Side-chain swaps in a nanobody modelled against a MaoC-like protein

Target, a MaoC-like domain-containing protein from Hyphomicrobiales (possibly a single domain of it): MSGAQTDLPVWVFDDFSPGQPLGNFAITLDDAHLDNWTAIYGERKSNESVPAGMLVAAMMEAYLNAAQPRPPGNIHASQKLVFGRSVKAGDKLEAQVSCLSKERRKERGWVTFGVVLSVEGQDVLNGEIRTIWAR

Starting binder, a 120-residue nanobody numbered sequentially along its chain: QVQLVESGGGLVQAGGSLRLSCAASGSISNFPYMGWYRQAPGKQREVVATSTGPSRTKYADSVKGRFTISRDNDKNTVDLQMNNLKPEDTADYYCRAVRIDYSGTIRDYWGQGTQVTVSS

The site took in the target's N-terminal region, a strand from N24 to T28, and a helix bearing E61, L64 and N65, followed by a loop at Q68. At the start, the binder's CDR1 lay against the strand and helix, CDR2 against target D7 to W11 and Q68, and CDR3 mainly along the helix. Structures and outcomes alike were computed, with no assay behind any of them. Each mutant was made from the best design so far, the incumbent, and compared with it. Swaps always refer to binder residues.

The first mutant carried R56→I in CDR2, where the arginine hydrogen-bonded to the backbone of target P9 and packed on target W11. With this swap, predicted binding weakened. No reliable pose emerged. Isoleucine is short and has no side-chain hydrogen-bond donor, so it probably could not replace arginine's reach to the backbone.

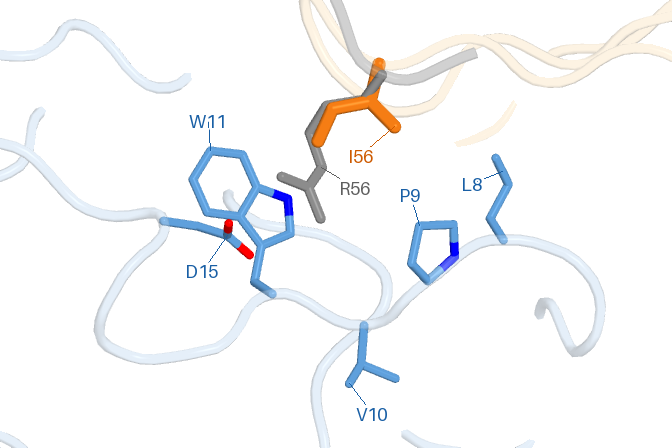
R56→I overlaid on the earlier pose near target P9, W11 and D15, with the old side chain gray, the new one orange and target residues blue. These views use one predicted model apiece and draw its polar contacts as dashes; the text counts only contacts that most of the models share.

The next mutant combined S29→I, T50→V and R56→Y. Binder S29 grazed target F25 and A26, T50 grazed target L8, and R56 held target P9 and W11. This variant was predicted to bind the target worse, and its placement was uncertain. Losing the arginine may again have mattered, although the other swaps could have contributed.

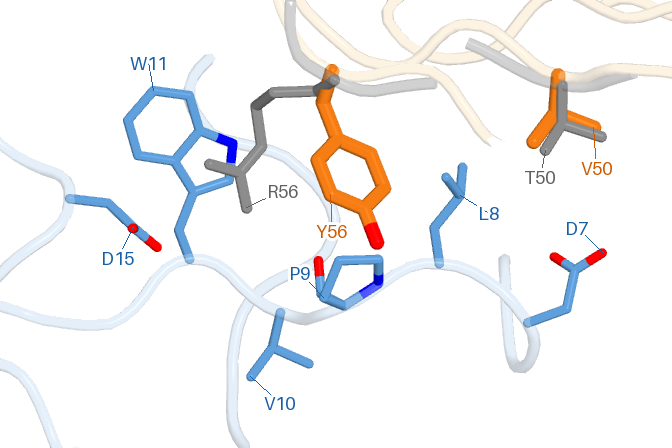
R56→Y and T50→V overlaid on the earlier pose near target L8, P9 and W11.

S27→G was paired with I100→S. Binder S27 lightly touched the target around A26 to D30, while I100 in CDR3 packed on target M1 and L64 and hydrogen-bonded through its backbone to target N65. The pair was expected to lower affinity. G27 had no steady contact, and S100 kept L64 and the backbone bond but lost M1. The pose shifted, making some new packing while binder N30 lost its bond to target N24 and T52 left target L8. Less hydrophobic bulk or a looser CDR1 could have been responsible.

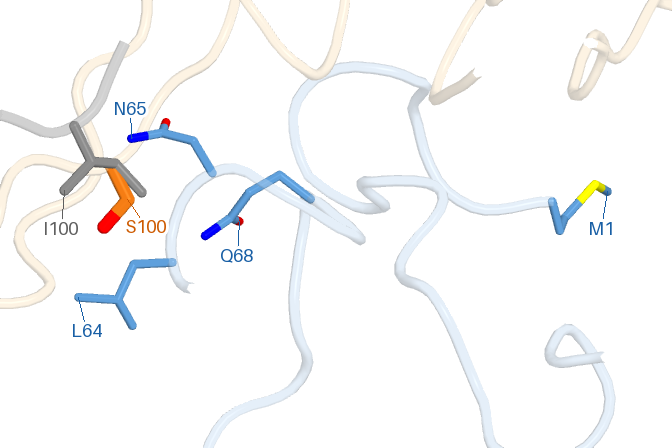
I100→S with target M1, L64, N65 and Q68.

S29→T, at the light contact with target F25 and A26, came with R56→K, at the contact with target P9 and W11. When introduced together, they impaired modelled binding. T29 made no steady contact. K56 packed on W11 and formed a salt bridge with target D15, but lacked the bond to the P9 backbone, which the salt bridge may not have made up for.

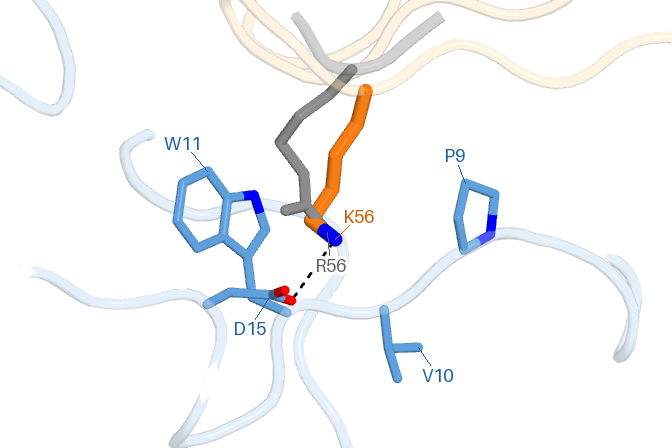
R56→K with target P9, W11 and D15.

Another mutant joined T57→I, at a residue that only brushed target L8, to I100→K, at the residue packed on target M1 and L64. With these swaps, predicted binding weakened sharply, and no dependable pose was found. A charge beside those nonpolar side chains was plausibly costly, though it was not tested separately.

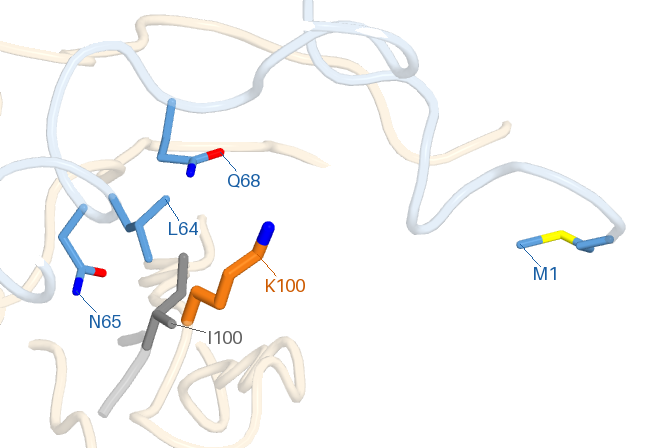
I100→K with target M1, L64, N65 and Q68.

Y33→W, R96→W and Y102→T were made together. Binder Y33 had no steady target contact, R96 grazed target A4 and Q5, and Y102 packed on target E61 and bonded to it through its own backbone. This variant was predicted to bind far worse. It could not be placed with confidence, so crowding by two tryptophans remained only one possible explanation.

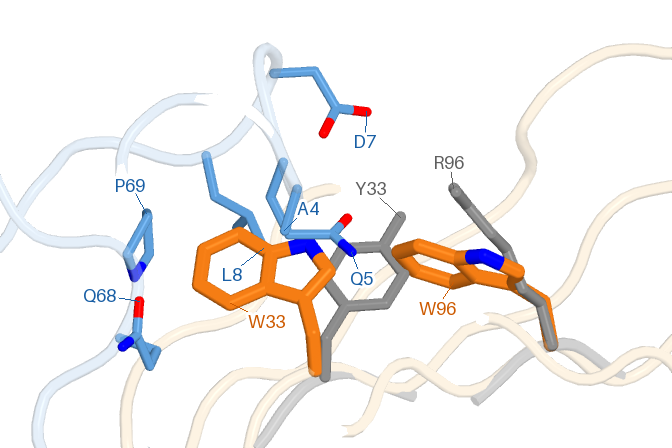
Y33→W and R96→W overlaid on the earlier pose near target A4, Q5, L8 and Q68.

S27→H, I28→L and S51→D altered three marginal contacts: binder S27 with the target strand, I28 with target A26 and E61, and S51 with target L8. The combination was expected to lower affinity. No reliable pose resulted, and such faint original contacts did not explain the loss.

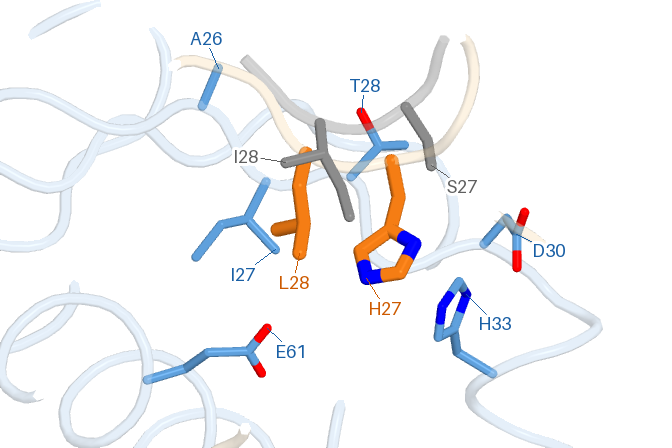
S27→H and I28→L with target A26, I27, T28 and E61.

R56→K was then made alone, replacing the arginine that met target P9 and W11. It impaired predicted binding, this time leaving the pose uncertain. Positive charge was therefore apparently insufficient here. Arginine's flat guanidinium group, with several hydrogen-bond donors, probably suited the backbone and neighbouring ring better than lysine, isoleucine or tyrosine did.

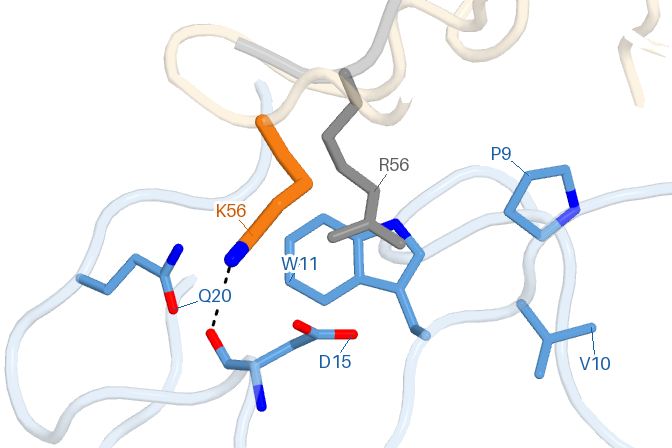
R56→K with target P9, W11, D15 and Q20.

The following mutant carried R56→V, R99→V and Y102→H. Binder R56 met target P9 and W11, R99 formed a salt bridge with target E61 and packed on target N65, and Y102 also contacted E61. With all three swaps, modelled binding weakened greatly, and no convincing pose remained. Removing both arginines probably took away polar anchors on separate parts of the site.

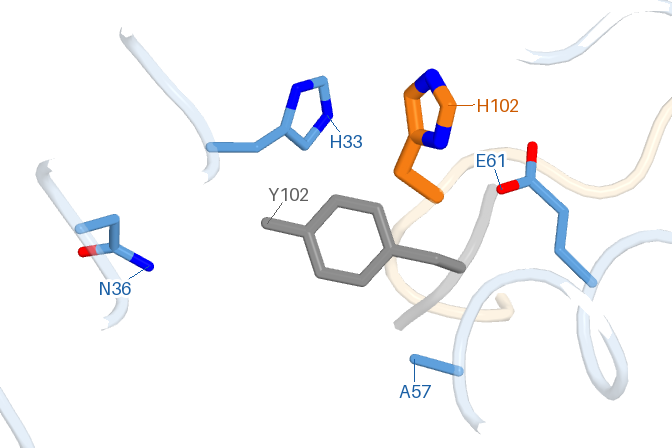
Y102→H with target H33, N36, A57 and E61.

S27→G, at the faint contact with the target strand, was combined with R99→K, at the salt bridge to target E61. This variant was predicted to bind far worse and had no trustworthy pose. Lysine kept the charge but perhaps not the geometry needed between target E61 and N65. The glycine, also present in an earlier weakened mutant, could have shared the blame.

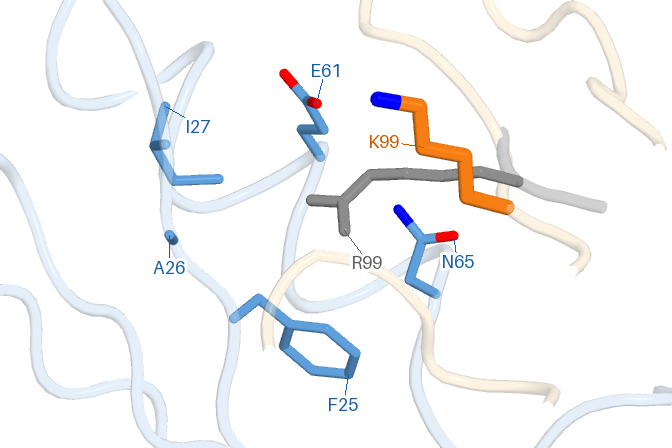
R99→K with target A26, E61 and N65.

I28→H and N30→G both lay in CDR1. Binder I28 brushed target A26 and E61, while N30 bonded to the backbone of target N24 and packed on target F25. The pair was expected to raise affinity greatly, and the mutant became the incumbent. H28 packed on target I27 and hydrogen-bonded to E61, G30 only grazed N24 and F25, and binder Y33 gained packing on target A4. Histidine may have offered the acidic E61 a polar partner while glycine let the loop settle, but their contributions were not separated.

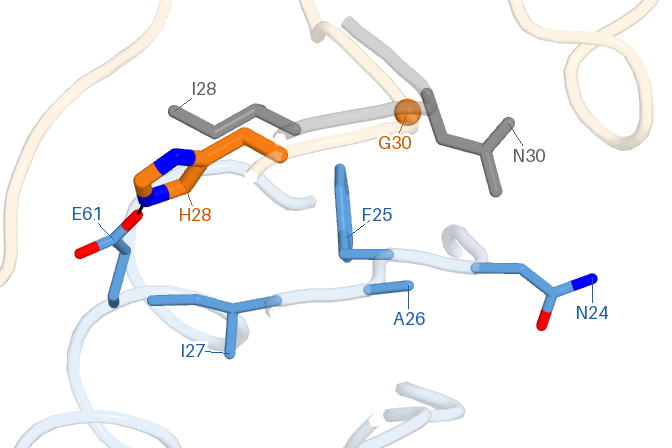
I28→H and N30→G with target N24, F25, I27 and E61.

I106→Y changed a CDR3 residue that by then only grazed target S2. When introduced into the incumbent, it improved predicted binding and was carried forward. Y106 itself made only faint contact with target M1 and Q68. Elsewhere, binder Y33 gained packing and a hydrogen bond with Q68, T52 gained packing on target P69, and Y102 lost its backbone bond to target E61. The benefit thus seemed indirect, perhaps from better seating against the Q68 loop.

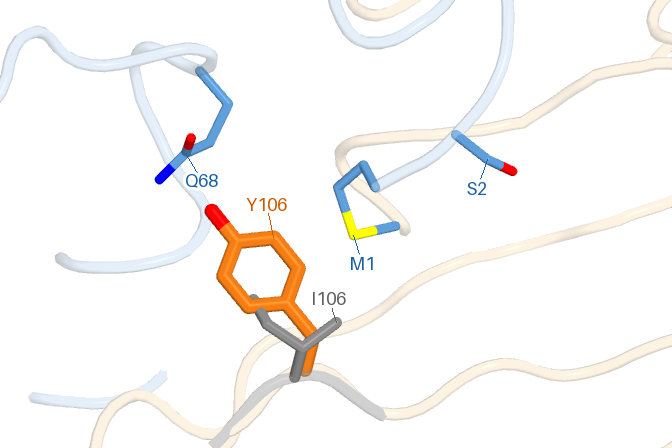
I106→Y with target M1, S2 and Q68.

K58→D reversed the charge of a CDR2 residue that packed on target D7. With this swap, predicted binding weakened. D58 merely brushed target L8, and binder T52 lost its contacts with target Q68 and P69. Repulsion between the two aspartates may have displaced CDR2.

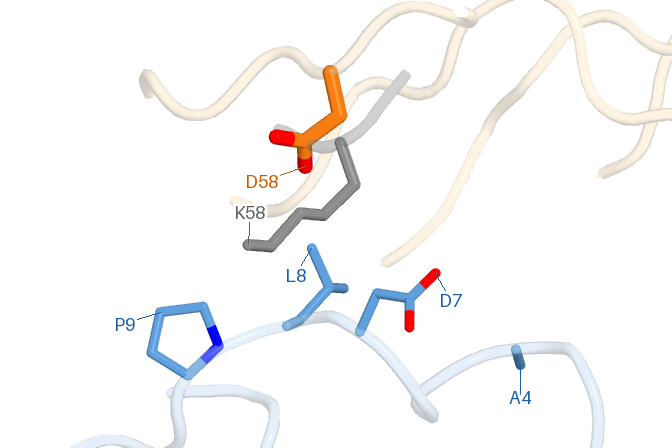
K58→D with target A4, D7, L8 and P9.

Y33→T and T52→I changed two residues that each packed on and hydrogen-bonded to target Q68, with T52 also resting on target L8 and P69. This variant was predicted to bind far worse. T33 only grazed target Q5, and I52 kept just L8. Binder Y106 gained a bond to Q68, but R56 and K58 lost packing on target P9 and D7, respectively. Threonine was probably too short to replace tyrosine, and isoleucine lacked the hydroxyl of T52.

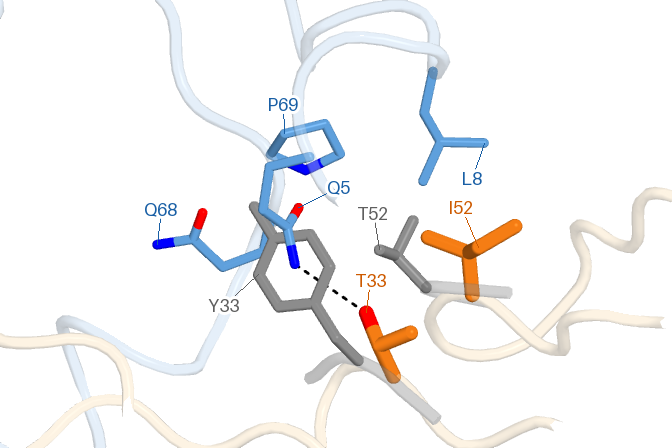
T52→I and Y33→T with target Q5, L8, Q68 and P69.

S51→T, Y102→A and D108→Y came together. Binder S51 had no steady target contact, Y102 packed on target A57 and E61, and D108 grazed target M1. The combination was expected to raise affinity and became the incumbent. T51 brushed target L8, A102 kept A57, and Y108 made no steady contact. Binder Y33 gained packing on target L8 and P69, while T52 lost L8. The ring at 102 appeared dispensable in this setting, but the gain could not be assigned to one swap.

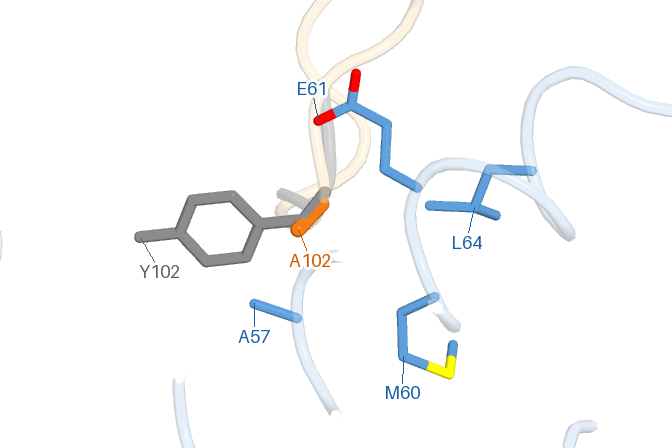
Y102→A with target A57, M60, E61 and L64.

G104→A added a methyl group to a CDR3 residue in faint contact with target L64. It had essentially no effect on modelled binding and was not kept. A104 touched L64 just as lightly, suggesting room for a methyl but little for it to pack against.

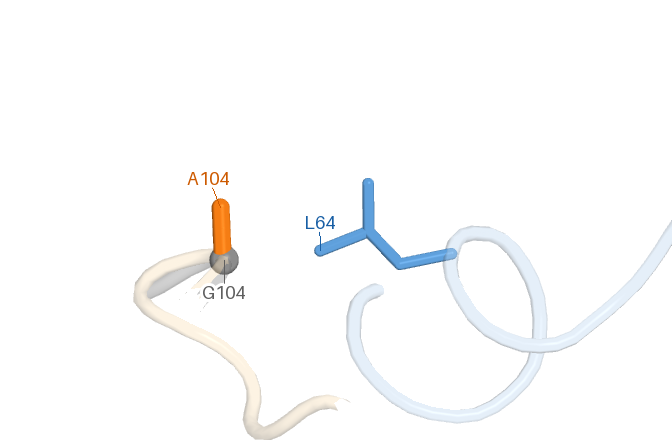
G104→A with target L64.

K58→L replaced a lysine that now packed on target D7 and L8. With this swap, predicted binding held steady, and the incumbent stayed. L58 packed on target A4 and D7, suggesting that an aliphatic side chain could serve here without a positive charge.

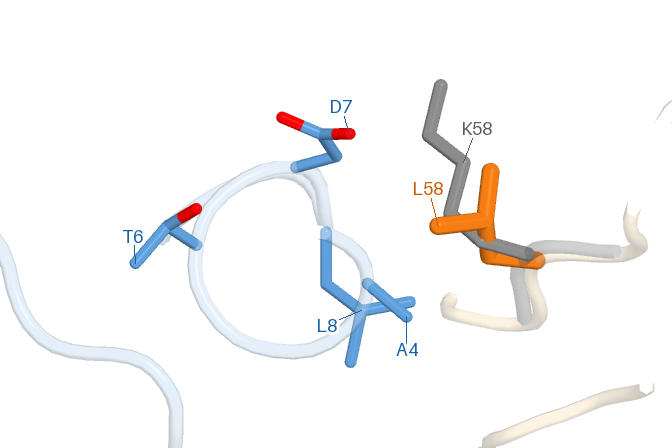
K58→L with target A4, D7 and L8.

K58→M altered the same contact with target D7 and L8. This variant was predicted to bind about the same and was not adopted. M58 only grazed L8, and binder V47 lost its packing on target A4. That these losses cost so little suggested a tolerant position, where aspartate had more likely suffered from its charge than from lost packing.

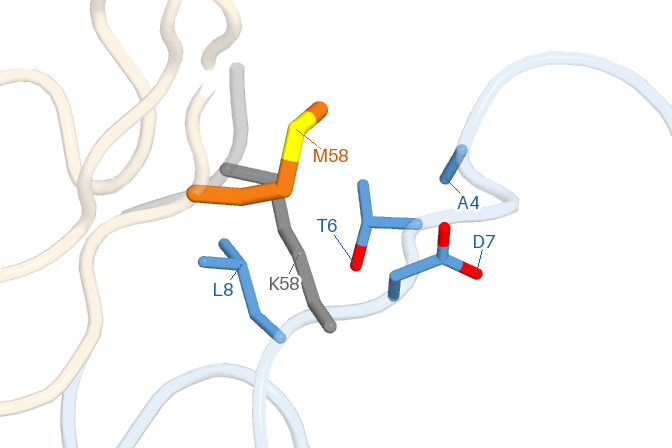
K58→M with target A4, D7 and L8.

The best design overall carried I28→H, N30→G, S51→T, Y102→A, I106→Y and D108→Y. It was predicted to bind far better than the starting nanobody, with a confidently modelled interface.

Final binder: QVQLVESGGGLVQAGGSLRLSCAASGSHSGFPYMGWYRQAPGKQREVVATTTGPSRTKYADSVKGRFTISRDNDKNTVDLQMNNLKPEDTADYYCRAVRIDASGTYRYYWGQGTQVTVSS

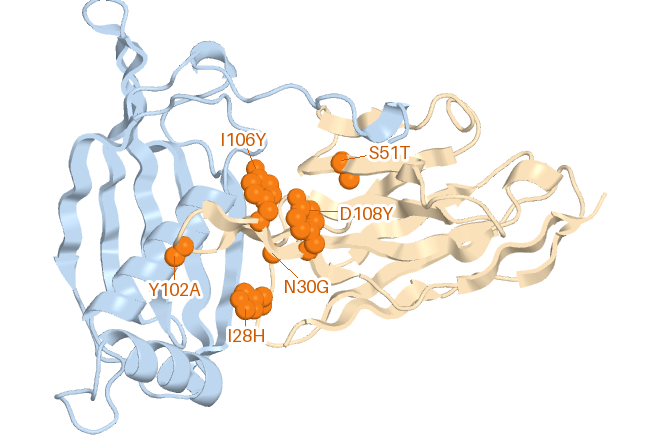
The whole final complex, with the target pale blue, the binder pale orange and side chains that differ from the start shown as orange spheres.

The predictions favored a binder with two arginine anchors. In the final model, binder R56 bonded to the backbone of target P9, packed on P9 and W11, and formed a salt bridge with D15. Binder R99 paired with target E61, bonded to the A26 backbone and packed on N65. Between these anchors, target Q68 was best served by side chains that could both pack and hydrogen-bond, namely binder Y33 and T52, with P32 alongside. Hydrophobic binder I100 covered target L64 and Q68 while its backbone bonded to N65.

Along the target strand, the favored CDR1 combined H28 with G30. H28 packed on target I27, although its bond to E61 was absent from the final model, and binder S27 and S29 made backbone hydrogen bonds with target T28 and A26. There was more latitude elsewhere: alanine sufficed at binder 102, glycine or alanine at 104, and lysine, leucine or methionine at 58, while tyrosine at 106 seemed to help indirectly. The predictions argued against replacing R56, even with lysine, and against aspartate at 58 beside target D7. They also argued against removing R99, making position 100 polar or giving up Y33 and T52, though these warnings rested on combined swaps.